Researcher: The target is a signal transduction histidine kinase dimerisation/phosphoacceptor domain-containing protein from Tautonia, possibly just one domain of it.

Target sequence: MTGPNHVREMVHDLRNRLTAIASAAIAIRKSNFDPELSEEMVEIIRNTIDRATETLNGLSQEYPGEER

Starting nanobody, numbered sequentially along the chain: EVQLVESGGGLVQPGGSLRLSCAASGRTTGIALLGWFRQAPGKGRELVASIYAGNGKTYYPDSVEGRFTISRDNAKRMVYLQMNSLRAEDTAVYYCAALGKTSSGDYDMYWGQGTQVTVSS

Computed backbone of the complex, before any changes:
Amino acid sequence: MTGPNHVREMVHDLRNRLTAIASAAIAIRKSNFDPELSEEMVEIIRNTIDRATETLNGLSQEYPGEER
Amino acid sequence: EVQLVESGGGLVQPGGSLRLSCAASGRTTGIALLGWFRQAPGKGRELVASIYAGNGKTYYPDSVEGRFTISRDNAKRMVYLQMNSLRAEDTAVYYCAALGKTSSGDYDMYWGQGTQVTVSS
């Protein structure tokens, strides 16, 4: 279903993913690049970027031809 | 997936203390970071404490360093935030959050409903 609720849900999802990425990056820096923590946080960042990219690609496919 | 429920918020005078609790239920495996965020009216959410599940290392921003302490009790599936020397600028809704691997193998961030902390004379 397209519409304002769909867009609001996608924006909420993207904001949540950006918060996760920022939190993981902060953890790396504050651990002084602890190897075990940093490896797990980098995987979180990469996975989360992939999911955000999928959301953005879906949005681009759904909305470029739907403008008036 | 994991569900988080905060408690312990309330009204307190400047200089006072509160202890927030976060009960975790559901799927608690795969959690990498646990933390507390706060959101004051008209502002974005701000991380105020986090703990790495792998080795227990903690992080605090300068605004709360020395005043706030995150801790956890794995046996009880609880996360705590001890807040001391509270100031008016600490007034916010406080959220417990978990960042971890879902059953599908992706990572996601989970939030509680929030608990209000008000610091006022």

Modeller: Every structure and outcome here is a prediction, and none rests on a binding measurement.

Researcher: Does the Y59R+D108R mutant hold onto the target as well as the starting design?

Modeller: No, it is predicted to hold on less well. In CDR2, Tyr59 lies against target Lys30; arginine keeps that contact, hydrogen-bonds to the Lys30 backbone and reaches Ser31. In CDR3, Asp108 hydrogen-bonds to target Asn16, which arginine only grazes. Framework contacts with target Thr19 and Ile26 also go. Extra positive charge may suit this surface poorly, but either mutation could be responsible.

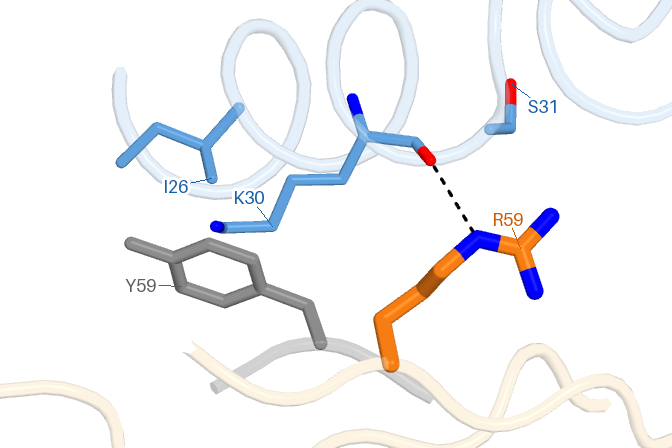
Y59R beside target Ile26, Lys30 and Ser31, with the old side chain gray, the new one orange and target residues blue. In every panel, a dashed line is a polar contact in that particular model; a bond that most other predictions lack is treated as absent in the text.

Researcher: Predict the outcome of L99I+Y107W on complex formation.

Modeller: Complex formation is predicted to be favoured, and this becomes the running best. Both positions are in CDR3. Isoleucine meets target Ala20 and Ile44, as leucine does. Tryptophan keeps tyrosine's contacts with target Ile44 and Asn47, including a backbone hydrogen bond to Asn47, and extends to Glu40 and Glu43. Binder Asp108 trades target Asn16 for a salt bridge with Arg17. A snugger fit against the helix is plausible, though this pair cannot show which mutation matters.

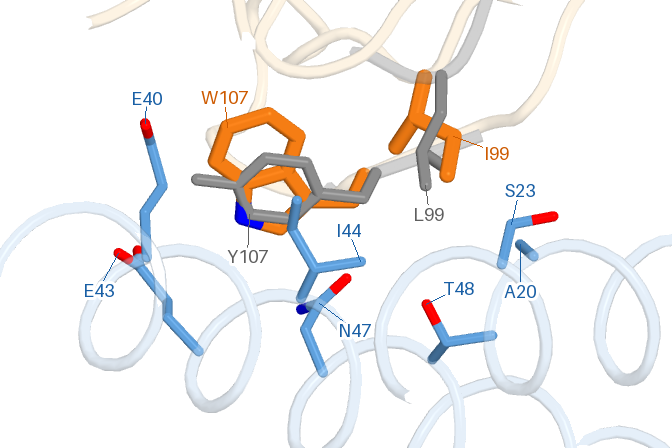
L99I+Y107W among target Ala20, Glu40, Glu43, Ile44 and Asn47.

Researcher: Is Y52H+D108E better, worse or the same as the running best for binding?

Modeller: Far worse, by prediction. Tyr52 in CDR2 covers target Glu36, Leu37, Glu40 and Met41. The smaller histidine keeps the hydrogen bond to Glu40 but otherwise rests only against Leu37. Glu108 preserves the salt bridge with target Arg17. Lost packing around position 52 may contribute, although the longer acid at 108 cannot be cleared.

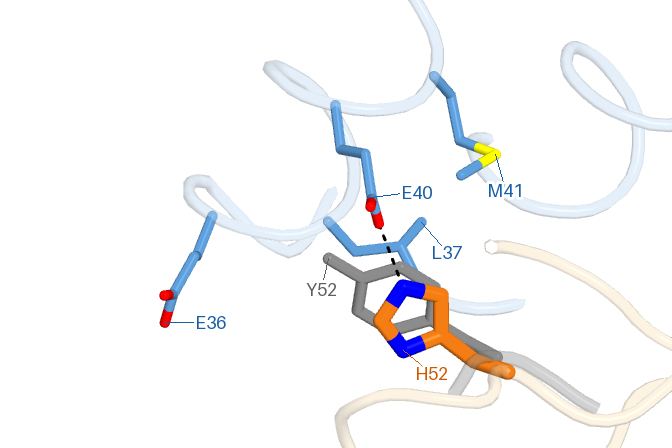
Y52H beside target Glu36, Leu37, Glu40 and Met41.

Researcher: With I99M+D108G, would the binder hold on more firmly?

Modeller: No, it is expected to hold much less firmly. Methionine adds target Ser23 and Ala24 to isoleucine's contacts, while glycine gives up the Arg17 salt bridge and finds no lasting partner. Binder Leu33 also leaves target Ser23, and Phe37 leaves Thr19. Methionine may crowd its neighbours, or the missing acid and a looser loop may be the cost.

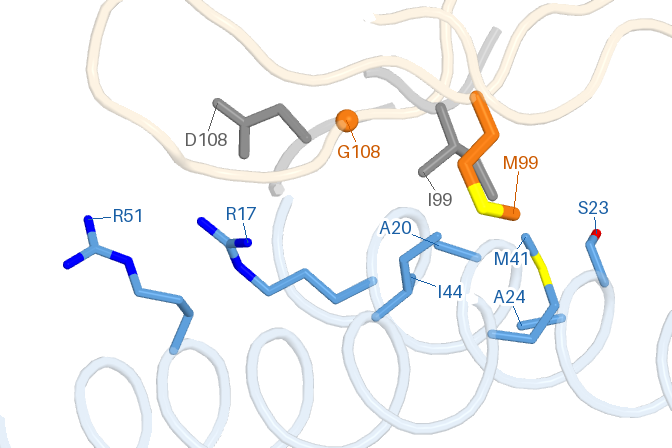
I99M+D108G with target Arg17, Ala20, Ser23, Ala24 and Ile44.

Researcher: Does the W107T mutant hold on as well as the running best?

Modeller: No, its predicted hold is far weaker. Threonine still meets target Ile44 and Asn47 and even adds hydrogen bonds, but it cannot reach Glu40 or Glu43. Binder Asp106 loses its hydrogen bond to target Asn47, and Asp108 its salt bridge with Arg17. The new polar contacts apparently cannot replace a broad ring lying across the helix.

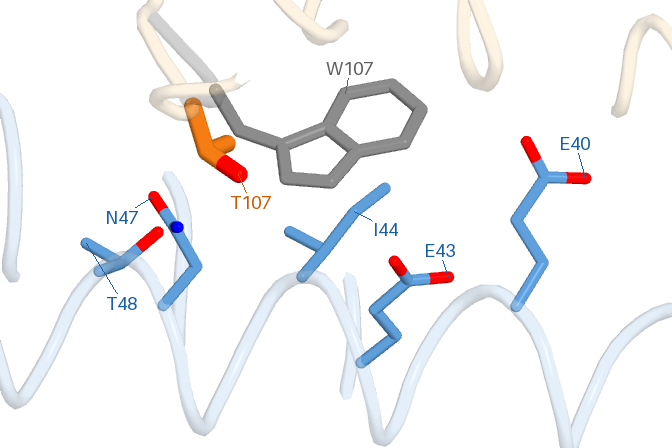
W107T beside target Glu40, Glu43, Ile44 and Asn47.

Researcher: What does Y52W do to complex formation?

Modeller: It is predicted to leave it essentially unaffected, so Tyr52 stays. Tryptophan retains target Glu36, Leu37 and the hydrogen bond to Glu40, but loses the packing against Glu40 and Met41. Binder Asn55 and Lys57 also let go of target Asp34. Another large aromatic seems acceptable here, even with some contacts missing.

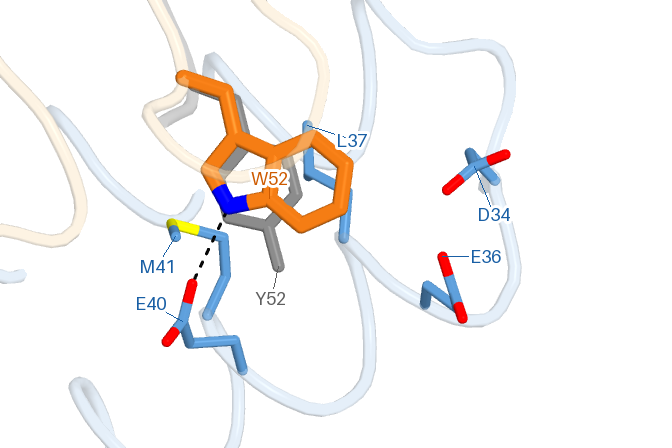
Y52W near target Asp34, Glu36, Leu37, Glu40 and Met41.

Researcher: Is K57T better, worse or the same?

Modeller: About the same in predicted binding, and it is not kept. Lys57 in CDR2 rests against target Ser31 and the loop residue Asp34. Threonine keeps Ser31 and exchanges Asp34 for Leu37, which suggests that a positive charge is dispensable here.

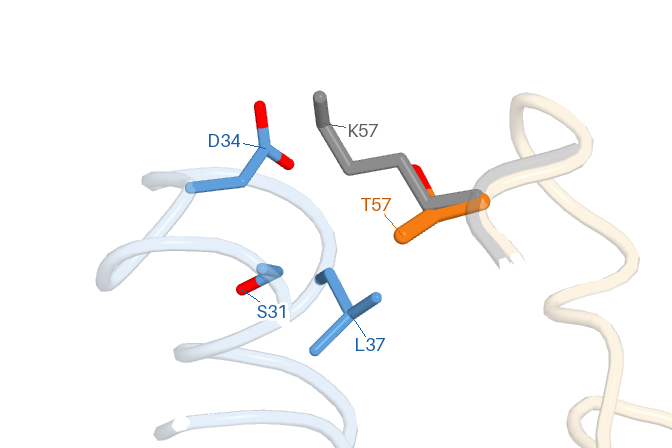
K57T beside target Ser31, Asp34 and Leu37.

Researcher: Would W107F give a firmer hold?

Modeller: No, the modelled hold is about as firm as before, so the running best stands. Phenylalanine loses target Glu40 but keeps Glu43, Ile44 and the backbone hydrogen bond to Asn47. Binder Leu33 slips off target Ala27. Set beside threonine, this suggests that a smaller aromatic ring covers enough of the helix.

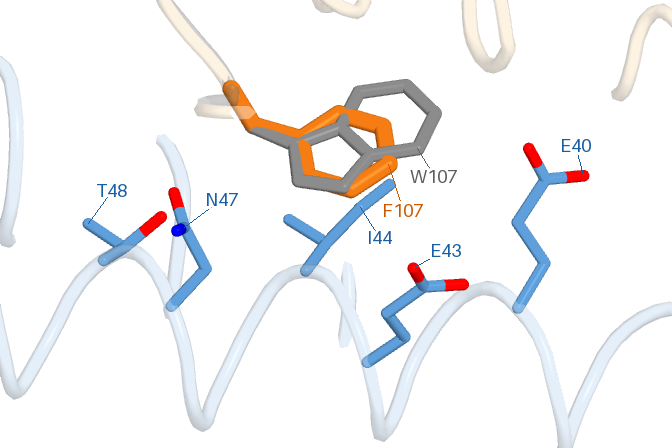
W107F against target Glu40, Glu43, Ile44 and Asn47.

Researcher: Does the L33Y+G54S mutant hold on as well as the running best?

Modeller: No, it is predicted to hold on far less well. Leu33 in CDR1 sits against target Ser23 and Ala27, and the bulkier tyrosine keeps only Ser23. In CDR2, Gly54 skims target Glu36, whereas serine skims Leu37. Binder Tyr52 and Asn55 lose their hydrogen bonds to target Glu40 and Asp34, respectively. Either added bulk at 33 or the loss of glycine could be displacing CDR2.

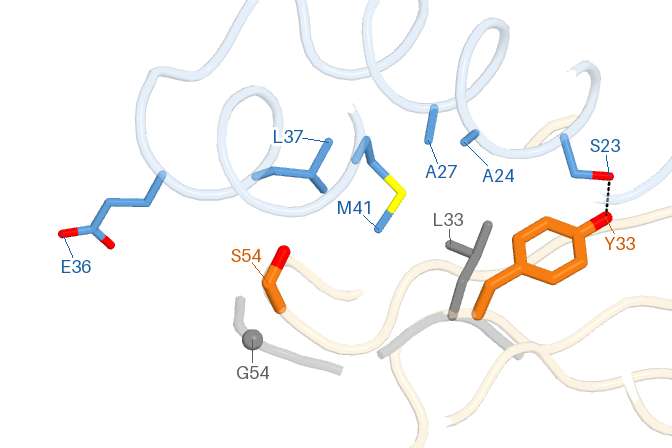
L33Y+G54S with target Ser23, Ala27, Glu36 and Leu37.

Researcher: How does K57Y affect complex formation?

Modeller: It is predicted to make little difference, and Lys57 stays. Tyrosine keeps lysine's contacts with target Ser31 and Asp34, adds Leu37 and hydrogen-bonds to Asp34. The extra contacts bring no evident benefit.

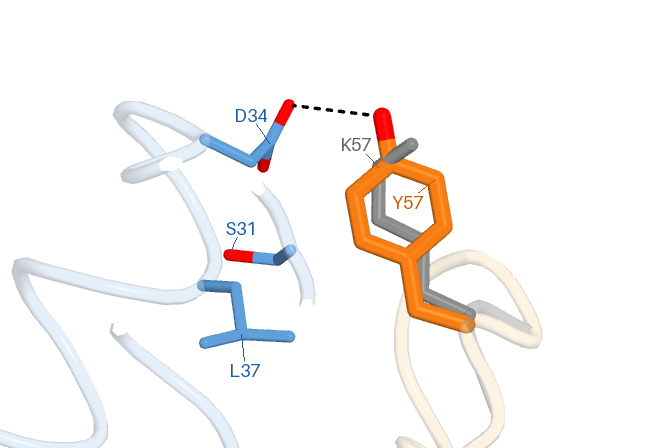
K57Y near target Ser31, Asp34 and Leu37.

Researcher: Is W107Y better, worse or the same as the running best?

Modeller: Predicted binding is about the same, so tryptophan remains. Tyrosine preserves the contacts with target Glu43, Ile44 and Asn47, and hydrogen-bonds to Glu40 where tryptophan leans on it. This mutant is simply the starting design with L99I, so isoleucine probably supplies much of the earlier gain. Its contacts match leucine's and do not explain why.

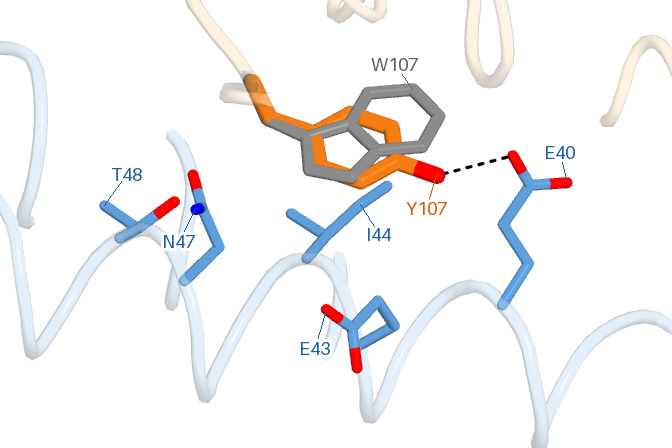
W107Y beside target Glu40, Glu43, Ile44 and Asn47.

Researcher: With K57R, would the binder hold on more firmly?

Modeller: No, it is expected to hold about as firmly, and the mutation is not kept. Arginine retains target Ser31, reaches Leu37 and turns lysine's contact with Asp34 into a salt bridge. Water may compete for that charge pair, leaving little net gain.

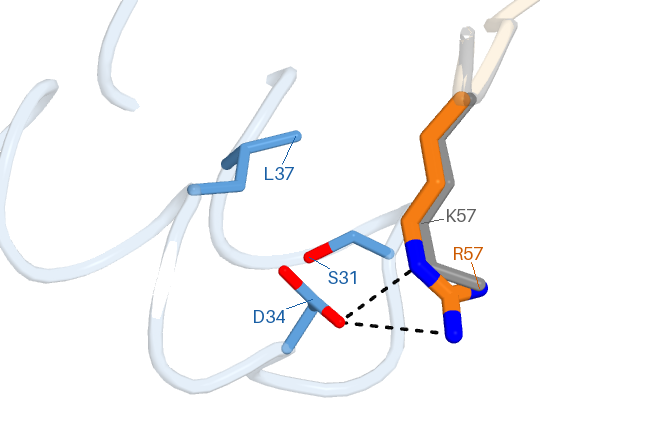
K57R with target Ser31, Asp34 and Leu37.

Researcher: Does the G105N mutant hold on as well as before?

Modeller: Yes, about as well in the prediction, so the running best is unchanged. Gly105 in CDR3 only brushes target Asn47, and asparagine does likewise. There seems to be room for a side chain but little for it to grip.

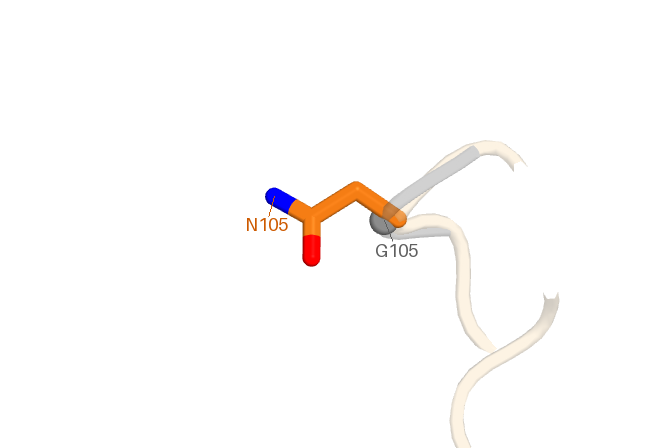
G105N, with no target residue close enough to be drawn.

Researcher: Predict the outcome of K57H on complex formation.

Modeller: Complex formation is predicted to be favoured, and His57 joins the running best. Histidine keeps lysine's contacts with target Ser31 and Asp34, adds Leu37 and hydrogen-bonds to Asp34. Tyrosine makes the same contacts without a gain, so they alone do not explain the result. The compact ring may simply fit better.

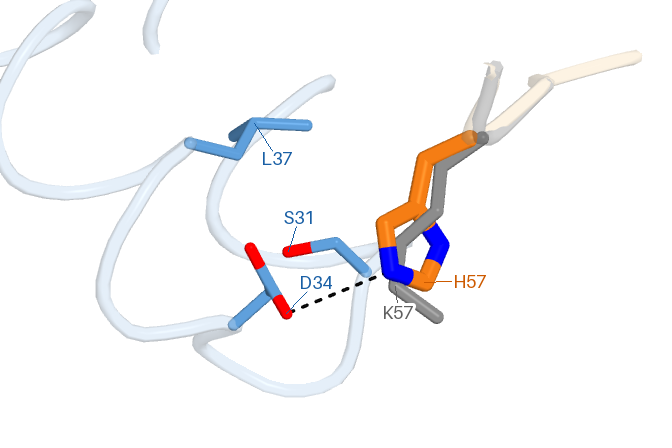
K57H beside target Ser31, Asp34 and Leu37.

Researcher: Is L33A+D106T better, worse or the same as this running best?

Modeller: It is predicted to be far worse. Leu33 touches target Ser23, Ala27 and Met41, while Asp106 in CDR3 hydrogen-bonds to target Asn47 and forms a salt bridge with Arg51. The mutant cannot be placed reliably on the target, so its contacts are unknown. Shrinking a hydrophobic side chain and removing a charge pair could each be costly.

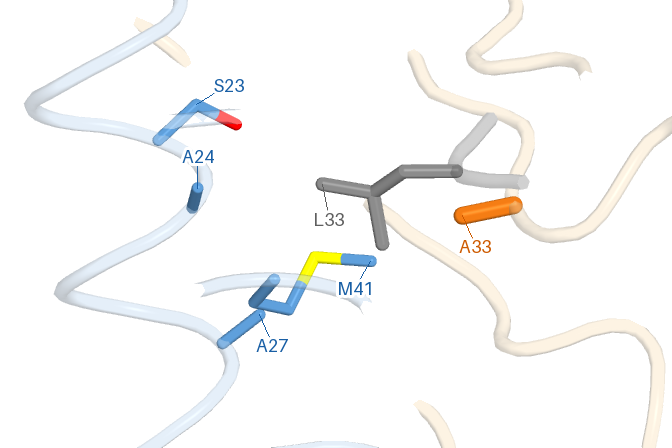
L33A with target Ser23, Ala24, Ala27 and Met41.

Researcher: Would Y59E give a firmer hold?

Modeller: No, the computed hold is less firm, and Tyr59 stays. Tyrosine now lies against target Ile26 and Lys30. Glutamate keeps only Lys30, without forming a salt bridge, and binder Leu33 loses target Met41. The earlier mutant containing Arg59 also fares worse, which is consistent with this patch preferring a ring to either charge.

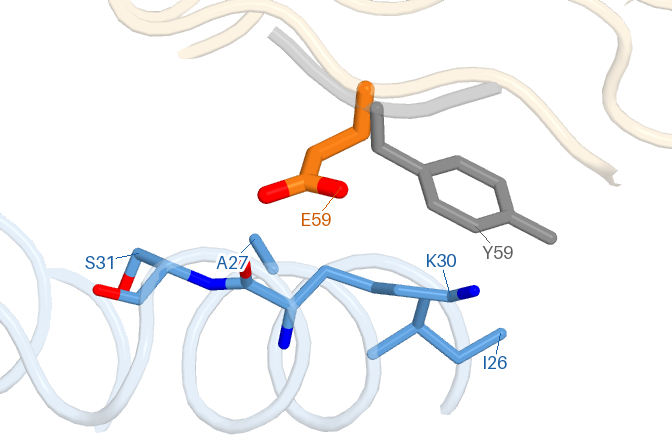
Y59E near target Ile26, Ala27, Lys30 and Ser31.

Researcher: Does G54S on its own hold on as well as the running best?

Modeller: No, its predicted hold is much weaker. Serine, like glycine, only grazes target Glu36, yet binder Leu33 loses target Ala27 and Met41, and Tyr52 loses Glu36. Glycine may allow a backbone turn or close approach that serine hinders. G54S could therefore account for the L33Y+G54S result, leaving the effect of Tyr33 unresolved.

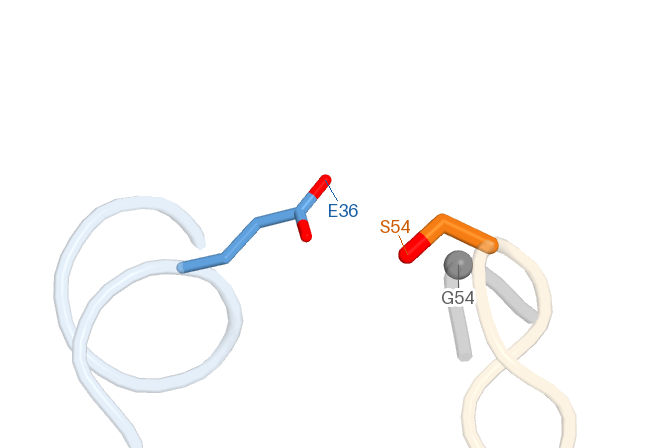
G54S beside target Glu36.

Researcher: Which design is best overall?

Modeller: The one carrying K57H+L99I+Y107W, which is predicted to bind far better than the start, with a confidently modelled interface.

Final sequence: EVQLVESGGGLVQPGGSLRLSCAASGRTTGIALLGWFRQAPGKGRELVASIYAGNGHTYYPDSVEGRFTISRDNAKRMVYLQMNSLRAEDTAVYYCAAIGKTSSGDWDMYWGQGTQVTVSS

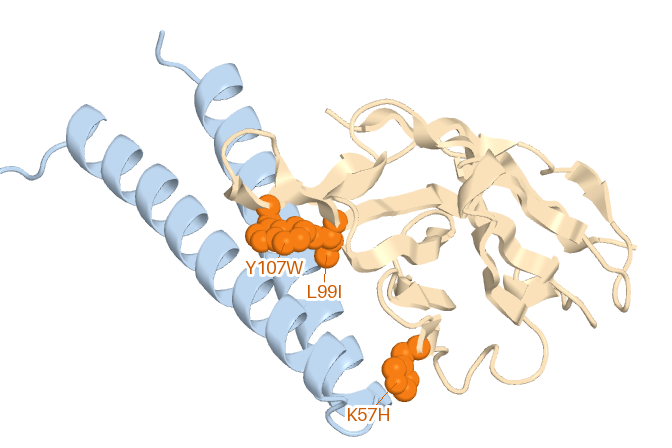
The whole final complex, target pale blue and binder pale orange, with side chains that differ from the start as orange spheres.

Researcher: What does this target want from a binder?

Modeller: The predictions favour hydrophobic and aromatic side chains against its helices, flanked by polar partners. In CDR3, that means isoleucine at 99 against target Ala20 and Ile44, and tryptophan, tyrosine or phenylalanine at 107 across Glu43, Ile44 and Asn47. Binder Lys101, Asp106 and Asp108 pair with target Glu43, Arg51 and Arg17, respectively, though none is tested alone. Binder Phe37, Met109 and Trp111 cover target Thr19.

In CDR2, they favour a large aromatic at 52 by target Leu37 and Glu40, glycine at 54, histidine at the otherwise tolerant 57 by target Asp34, and tyrosine at 59 over target Ile26 and Lys30. Leu33 in CDR1 is prudent to keep, although it is only ever changed in pairs.

They argue against threonine at 107, glutamate at 59 and serine at 54, where even a small addition far outweighs the residue's slight contact with the target.